Mutational analysis of a helical minibinder against a plant ubiquitin-like domain

A binder at this site had to cover exposed aliphatic and aromatic side chains on a set of strands while accommodating the acidic residues and polar backbone groups around them. The target was a ubiquitin-like domain-containing protein from Pentapetalae, and the starting design was a 64-residue minibinder that faced it with two helices. All structures and effects on binding were computed, and none was tested experimentally.

Target sequence: MRVVVESLTGTLFYIQVGNDATLADLKREIEAQQELPFDRLILILDTNCSLLMSDDGDGVSLVHCGVQDGSHIYLFFSPLDDGSAHHSGFTLPD

Starting binder: SNSSSSSKAALIAYLKTLRKNIRILEKLIKKLKKNGSSSKKIRKIERLLAVVKKRYREVKRLLQ

Each candidate was built from and compared with the reference, the best design up to that point. Mutated residues belong to the binder and their contact partners to the target.

(1) Y14L+T17S+N21H altered helix 1, where Tyr14 touched target Thr9, Thr17 touched Thr9 and Gly10, and Asn21 met Phe76 and hydrogen-bonded to the Leu8 backbone. The mutant was predicted to bind more avidly than the starting design and became the reference. Leu14 retained Thr9, Ser17 hydrogen-bonded to the Leu8 and Gly10 backbone, and His21 lay against Glu6, Leu8 and Phe76 while bonding to the Ser7 backbone. Better pairing with this loop probably helped, although no mutation was isolated here.

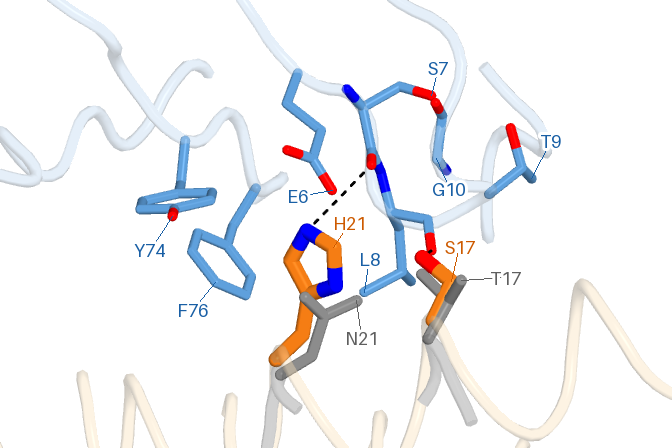
N21H and T17S are shown near target Glu6 through Gly10 and Phe76, with old side chains gray, new ones orange and target residues blue. Each close-up shows one of several predicted models, with close polar atoms joined by dashes; only those that persist from model to model count as bonds in the text.

(2) L18T+K20A+V52A replaced Leu18 and Val52, both against target Leu8, and Lys20, which formed a salt bridge with Glu6 and rested on Tyr74. Predicted affinity stood far below that of the reference. Ala20 kept only Tyr74, Thr18 scarcely reached Leu8, and Ala52 had no persistent partner. Losing both charge pairing and nonpolar cover was the likely cause.

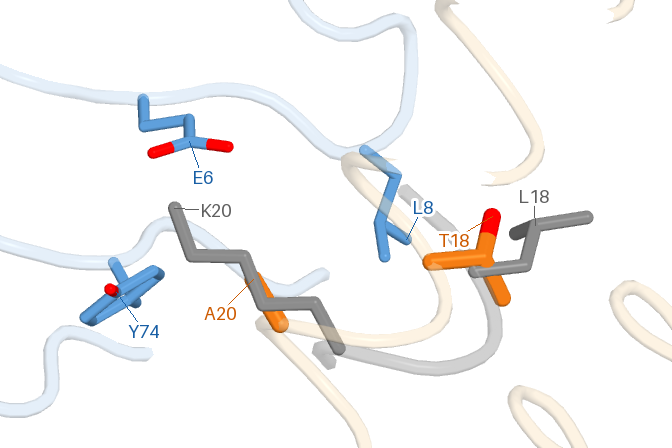
K20A and L18T are shown with target Glu6, Leu8 and Tyr74.

(3) S17I removed the serine bonded to the backbone of target Leu8 and Gly10. Binding was modeled for this variant, and the result was a loss relative to the reference. Ile17 touched Thr9 and Gly10 without those bonds, and binder Leu14 and Leu18 lost their loop contacts. The branched hydrocarbon apparently suited this polar backbone poorly.

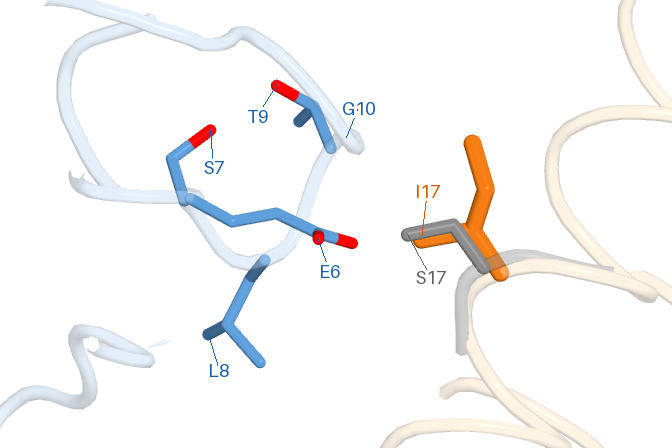
S17I is shown beside target Glu6 through Gly10.

(4) I24V+L25G+K41G shortened Ile24, which contacted target Ile44 and Tyr74; Leu25, which contacted Phe76; and Lys41 of helix 2, which contacted Leu51 and Met53. The mutant was expected to bind less avidly than the reference. Val24 kept both partners, but Gly25 only grazed Ile44 and Gly41 disengaged. Reduced packing and the tendency of glycine to destabilize helices may both have contributed.

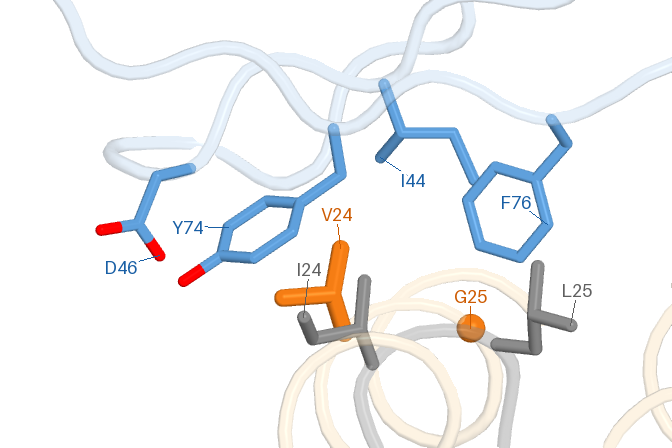
I24V and L25G are shown with target Ile44, Tyr74 and Phe76.

(5) L25I exchanged the leucine against target Phe76 for its isomer. Computed affinity stood about level with that of the reference, which was retained. Ile25 also met Phe76, suggesting that either branching pattern could cover the ring.

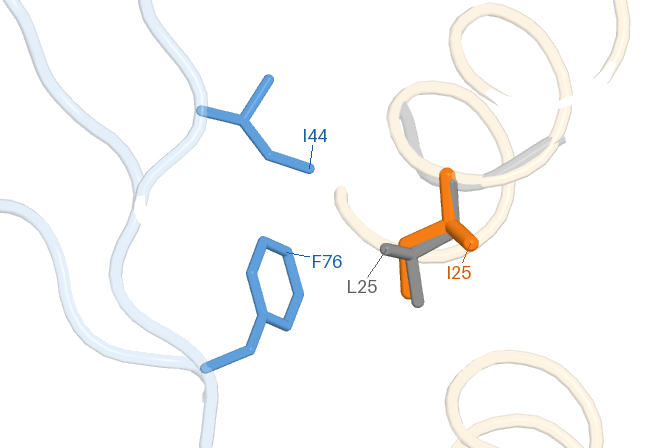
L25I is shown with target Ile44 and Phe76.

(6) K20T replaced the lysine that paired with target Glu6 and lay on Tyr74. Modeling of binding returned a loss relative to the reference. Thr20 preserved the Tyr74 contact but not the salt bridge, which pointed to the value of a long, positively charged side chain here.

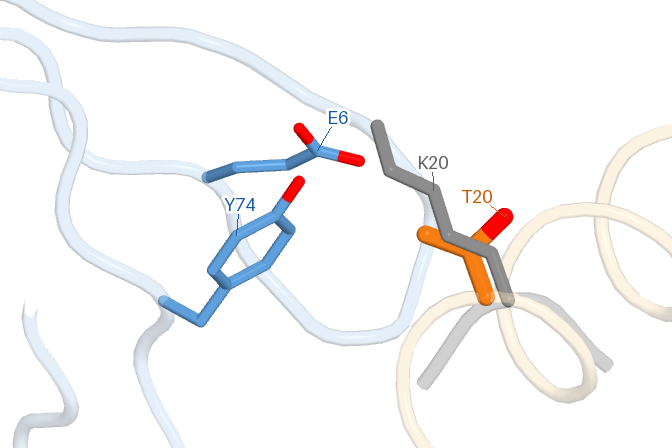
K20T is shown with target Glu6 and Tyr74.

(7) S17F+L48R+V52W changed the loop-bonding Ser17, together with Leu48, which touched target Ile42, Phe76 and Pro79, and Val52, which touched Leu8. The mutant was predicted to bind far less avidly than the reference. It could not be placed reliably on the target, so its contacts offered no explanation. Crowding at the loop and a charge on a nonpolar patch were possible causes.

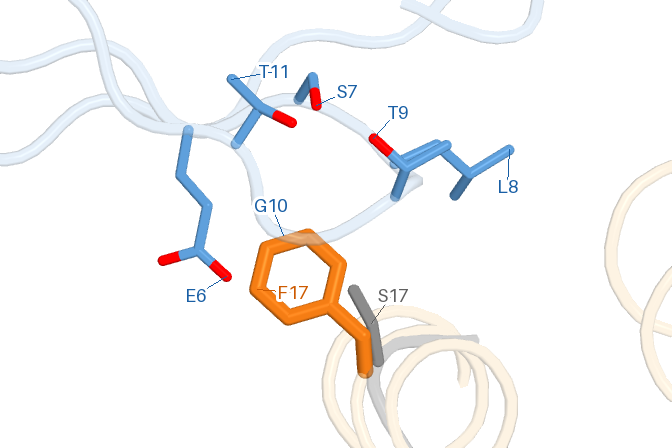
S17F is shown near target Glu6 through Thr11, with the variant superimposed on the earlier design's pose.

(8) L28T replaced a helix 1 leucine lying against target Ile44, Cys49 and Leu51. Predicted affinity stood above that of the reference, and the mutation was carried forward. Thr28 kept Ile44 and hydrogen-bonded to the Cys49 backbone, while binder Leu32 reached Leu51 and binder Ile45 reached Ile42. The smaller residue probably supplied a polar anchor while letting its neighbors settle onto the target.

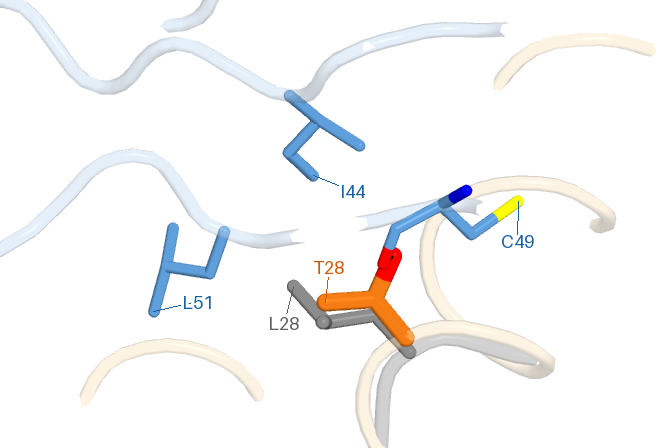
L28T is shown with target Ile44, Cys49 and Leu51.

(9) L14T+K20H+I45F altered Leu14, against target Thr9; Lys20, against Glu6 and Tyr74; and Ile45, against Ile42 and Leu51. The computed result for binding was a large loss relative to the reference. Thr14 added a bond to the Thr9 backbone and Phe45 kept both partners, but His20 lacked the salt bridge, and hydrogen bonds from binder Ser17 and His21 rearranged. The missing charge pair probably explained only part of the loss, since K20T alone had cost less.

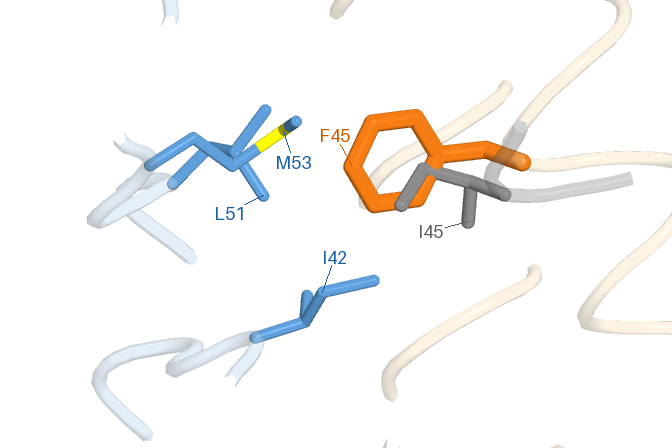
I45F is shown with target Ile42, Leu51 and Met53.

(10) R55I replaced a helix 2 arginine that only brushed target Leu92. The mutant was expected to bind much as the reference did and was not adopted. Ile55 made no lasting contact, consistent with a peripheral position.

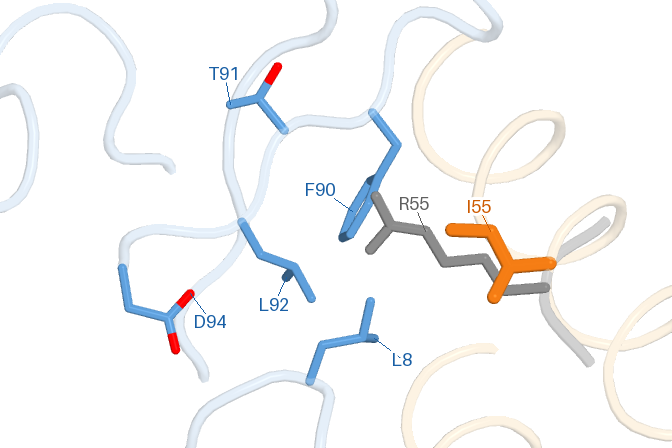
R55I is shown with target Leu8, Phe90 and Leu92.

(11) S17T restored the starting threonine where serine bonded to the backbone of target Leu8 and Gly10. Modeled affinity stood below that of the reference. Thr17 touched Thr9 but made neither bond, and binder Leu14 and Leu18 lost their loop contacts, as with S17I. A hydroxyl alone seemed insufficient, with even one extra methyl group disturbing the fit.

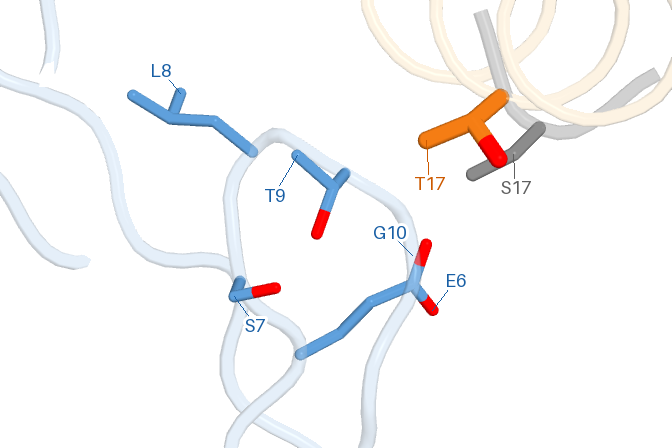
S17T is shown beside target Glu6 through Gly10.

(12) K44L replaced a helix 2 lysine resting on target Ile42 and Met53. The binding prediction was a gain over the reference, and this candidate took its place. Leu44 kept the same partners, although binder Ile45 lost Ile42. The contacts alone did not explain the gain, but leucine plausibly covered this nonpolar patch without the cost of partly burying a charge.

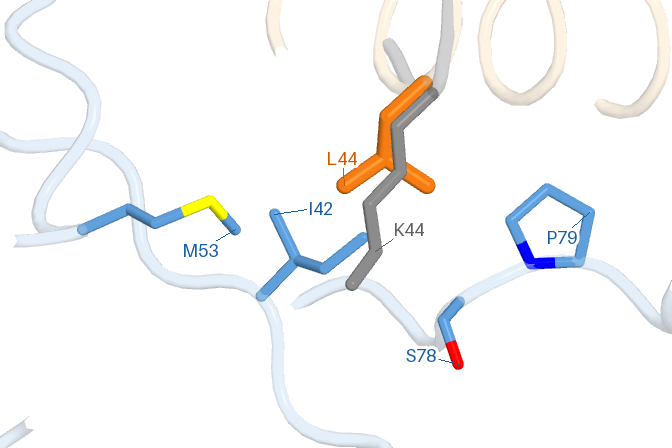
K44L is shown with target Ile42, Met53 and Pro79.

(13) L32W enlarged the helix 1 residue against target Leu51. The mutant was predicted to bind far less avidly than the reference. Trp32 still met Leu51, but binder Thr28 lost its bond to Cys49, and binder Lys41 lost a bond to the Met53 backbone and a salt bridge with Asp55. The bulky ring probably displaced these anchors, outweighing a new salt bridge from binder Arg47 to Asp81.

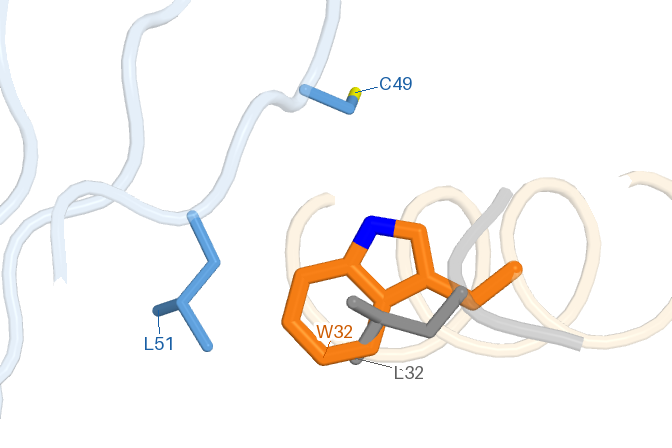
L32W is shown with target Cys49 and Leu51.

(14) T28M+I45W+R55F changed Thr28, which touched target Ile44 and bonded to Cys49; Ile45, which touched Leu51; and Arg55, which grazed Leu8 and Leu92. Computed affinity stood far below that of the reference. Met28 and Trp45 spread across more of the strands and Phe55 met Leu92, but the Cys49 bond disappeared and binder Lys41 left Met53. Added nonpolar bulk apparently could not replace the backbone bonds.

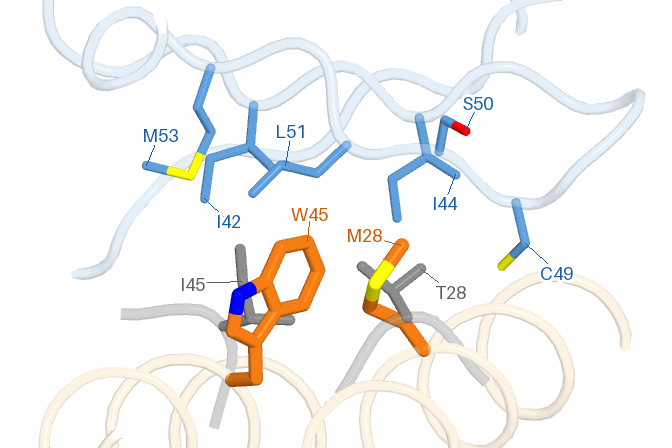
T28M and I45W are shown with target Ile42, Ile44, Cys49 and Leu51.

(15) S17N+T28V+K41D altered three polar anchors: Ser17 at target Leu8 and Gly10, Thr28 at Cys49, and Lys41 at Met53 and Asp55. Modeled binding showed a loss relative to the reference. Asn17 bonded to the Thr9 backbone instead, Val28 touched Ile44 and Cys49 without a hydrogen bond, and Asp41 hardly reached Leu51 and Met53. Any of these changes could have contributed, as could repulsion between Asp41 and target Asp55.

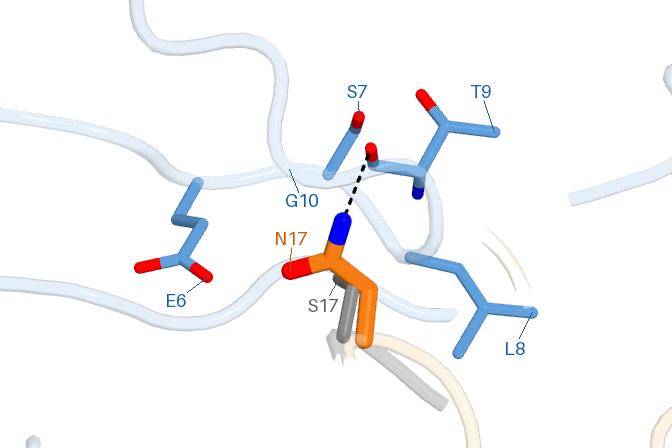
S17N is shown beside target Glu6 through Gly10.

(16) K27W+T28Y+V52K replaced Lys27, against target Cys49; Thr28, against Ile44 and bonded to Cys49; and Val52, against Leu8. The mutant was expected to bind far less avidly than the reference. No dependable binding geometry emerged, so crowding by two aromatic rings and an unfavorable charge beside Leu8 remained conjectures.

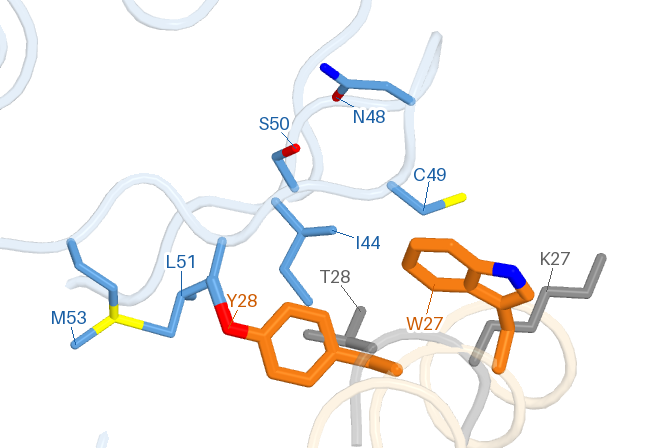
T28Y and K27W are shown with target Ile44 and Asn48 through Leu51.

(17) S17R+K31N+L48W changed Ser17, bonded to target Leu8 and Gly10; Lys31, bonded to the Asn48 backbone; and Leu48, against Ile42 and Phe76. The predicted result for binding was a large loss relative to the reference. Asn31 kept its bond, and Trp48 reached Leu8, Phe76, Phe77, Phe90 and Leu92. However, Arg17 bonded to the Thr9 backbone instead, and binder Leu14 and Leu18 left the loop. Disruption there may have outweighed the wider tryptophan contacts, although the effects were not separated.

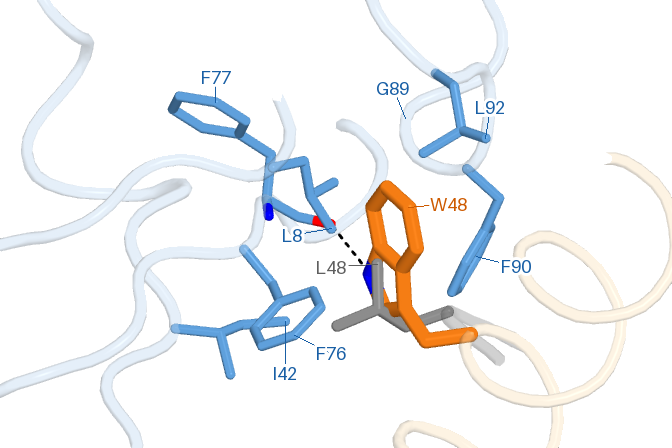
L48W is shown with target Leu8, Phe76, Phe77, Phe90 and Leu92.

The best design was candidate 12, carrying Y14L+T17S+N21H+L28T+K44L. It was predicted to bind far better than the starting design, and its interface was modeled with confidence.

Final binder: SNSSSSSKAALIALLKSLRKHIRILEKTIKKLKKNGSSSKKIRLIERLLAVVKKRYREVKRLLQ

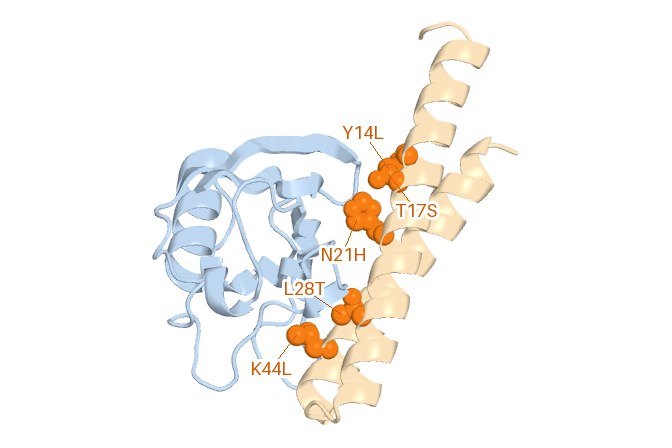
The final complex is shown with the target pale blue, the binder pale orange and side chains that differ from the start as orange spheres.

The predictions favored a nonpolar center bordered by closely fitted polar groups. The clearest polar preferences in the binder were a small serine at 17 for the target's Leu8 and Gly10 backbone, lysine at 20 for Glu6, and threonine at 28 for the Cys49 backbone. Binder His21 at Ser7 and Lys41 at Met53 and Asp55 supplied further anchors, although neither was varied alone. For packing, the models preferred leucine to lysine at binder position 44, over target Ile42 and Met53, and accepted leucine or isoleucine at 25, over Phe76. The best design also kept medium-sized aliphatic residues at 18 and 52 for Leu8, 24 for Tyr74, 32 and 45 for Leu51, and 48 for Ile42 and Phe76.

The predictions disfavored enlarging binder position 17, removing the charge at 20, and placing tryptophan at 32. Combinations that put glycine into the helices or aromatic residues at 28, 45, 48 or 52 also fared poorly. Broader contact was not favored when it came at the expense of the existing hydrogen bonds to the target backbone.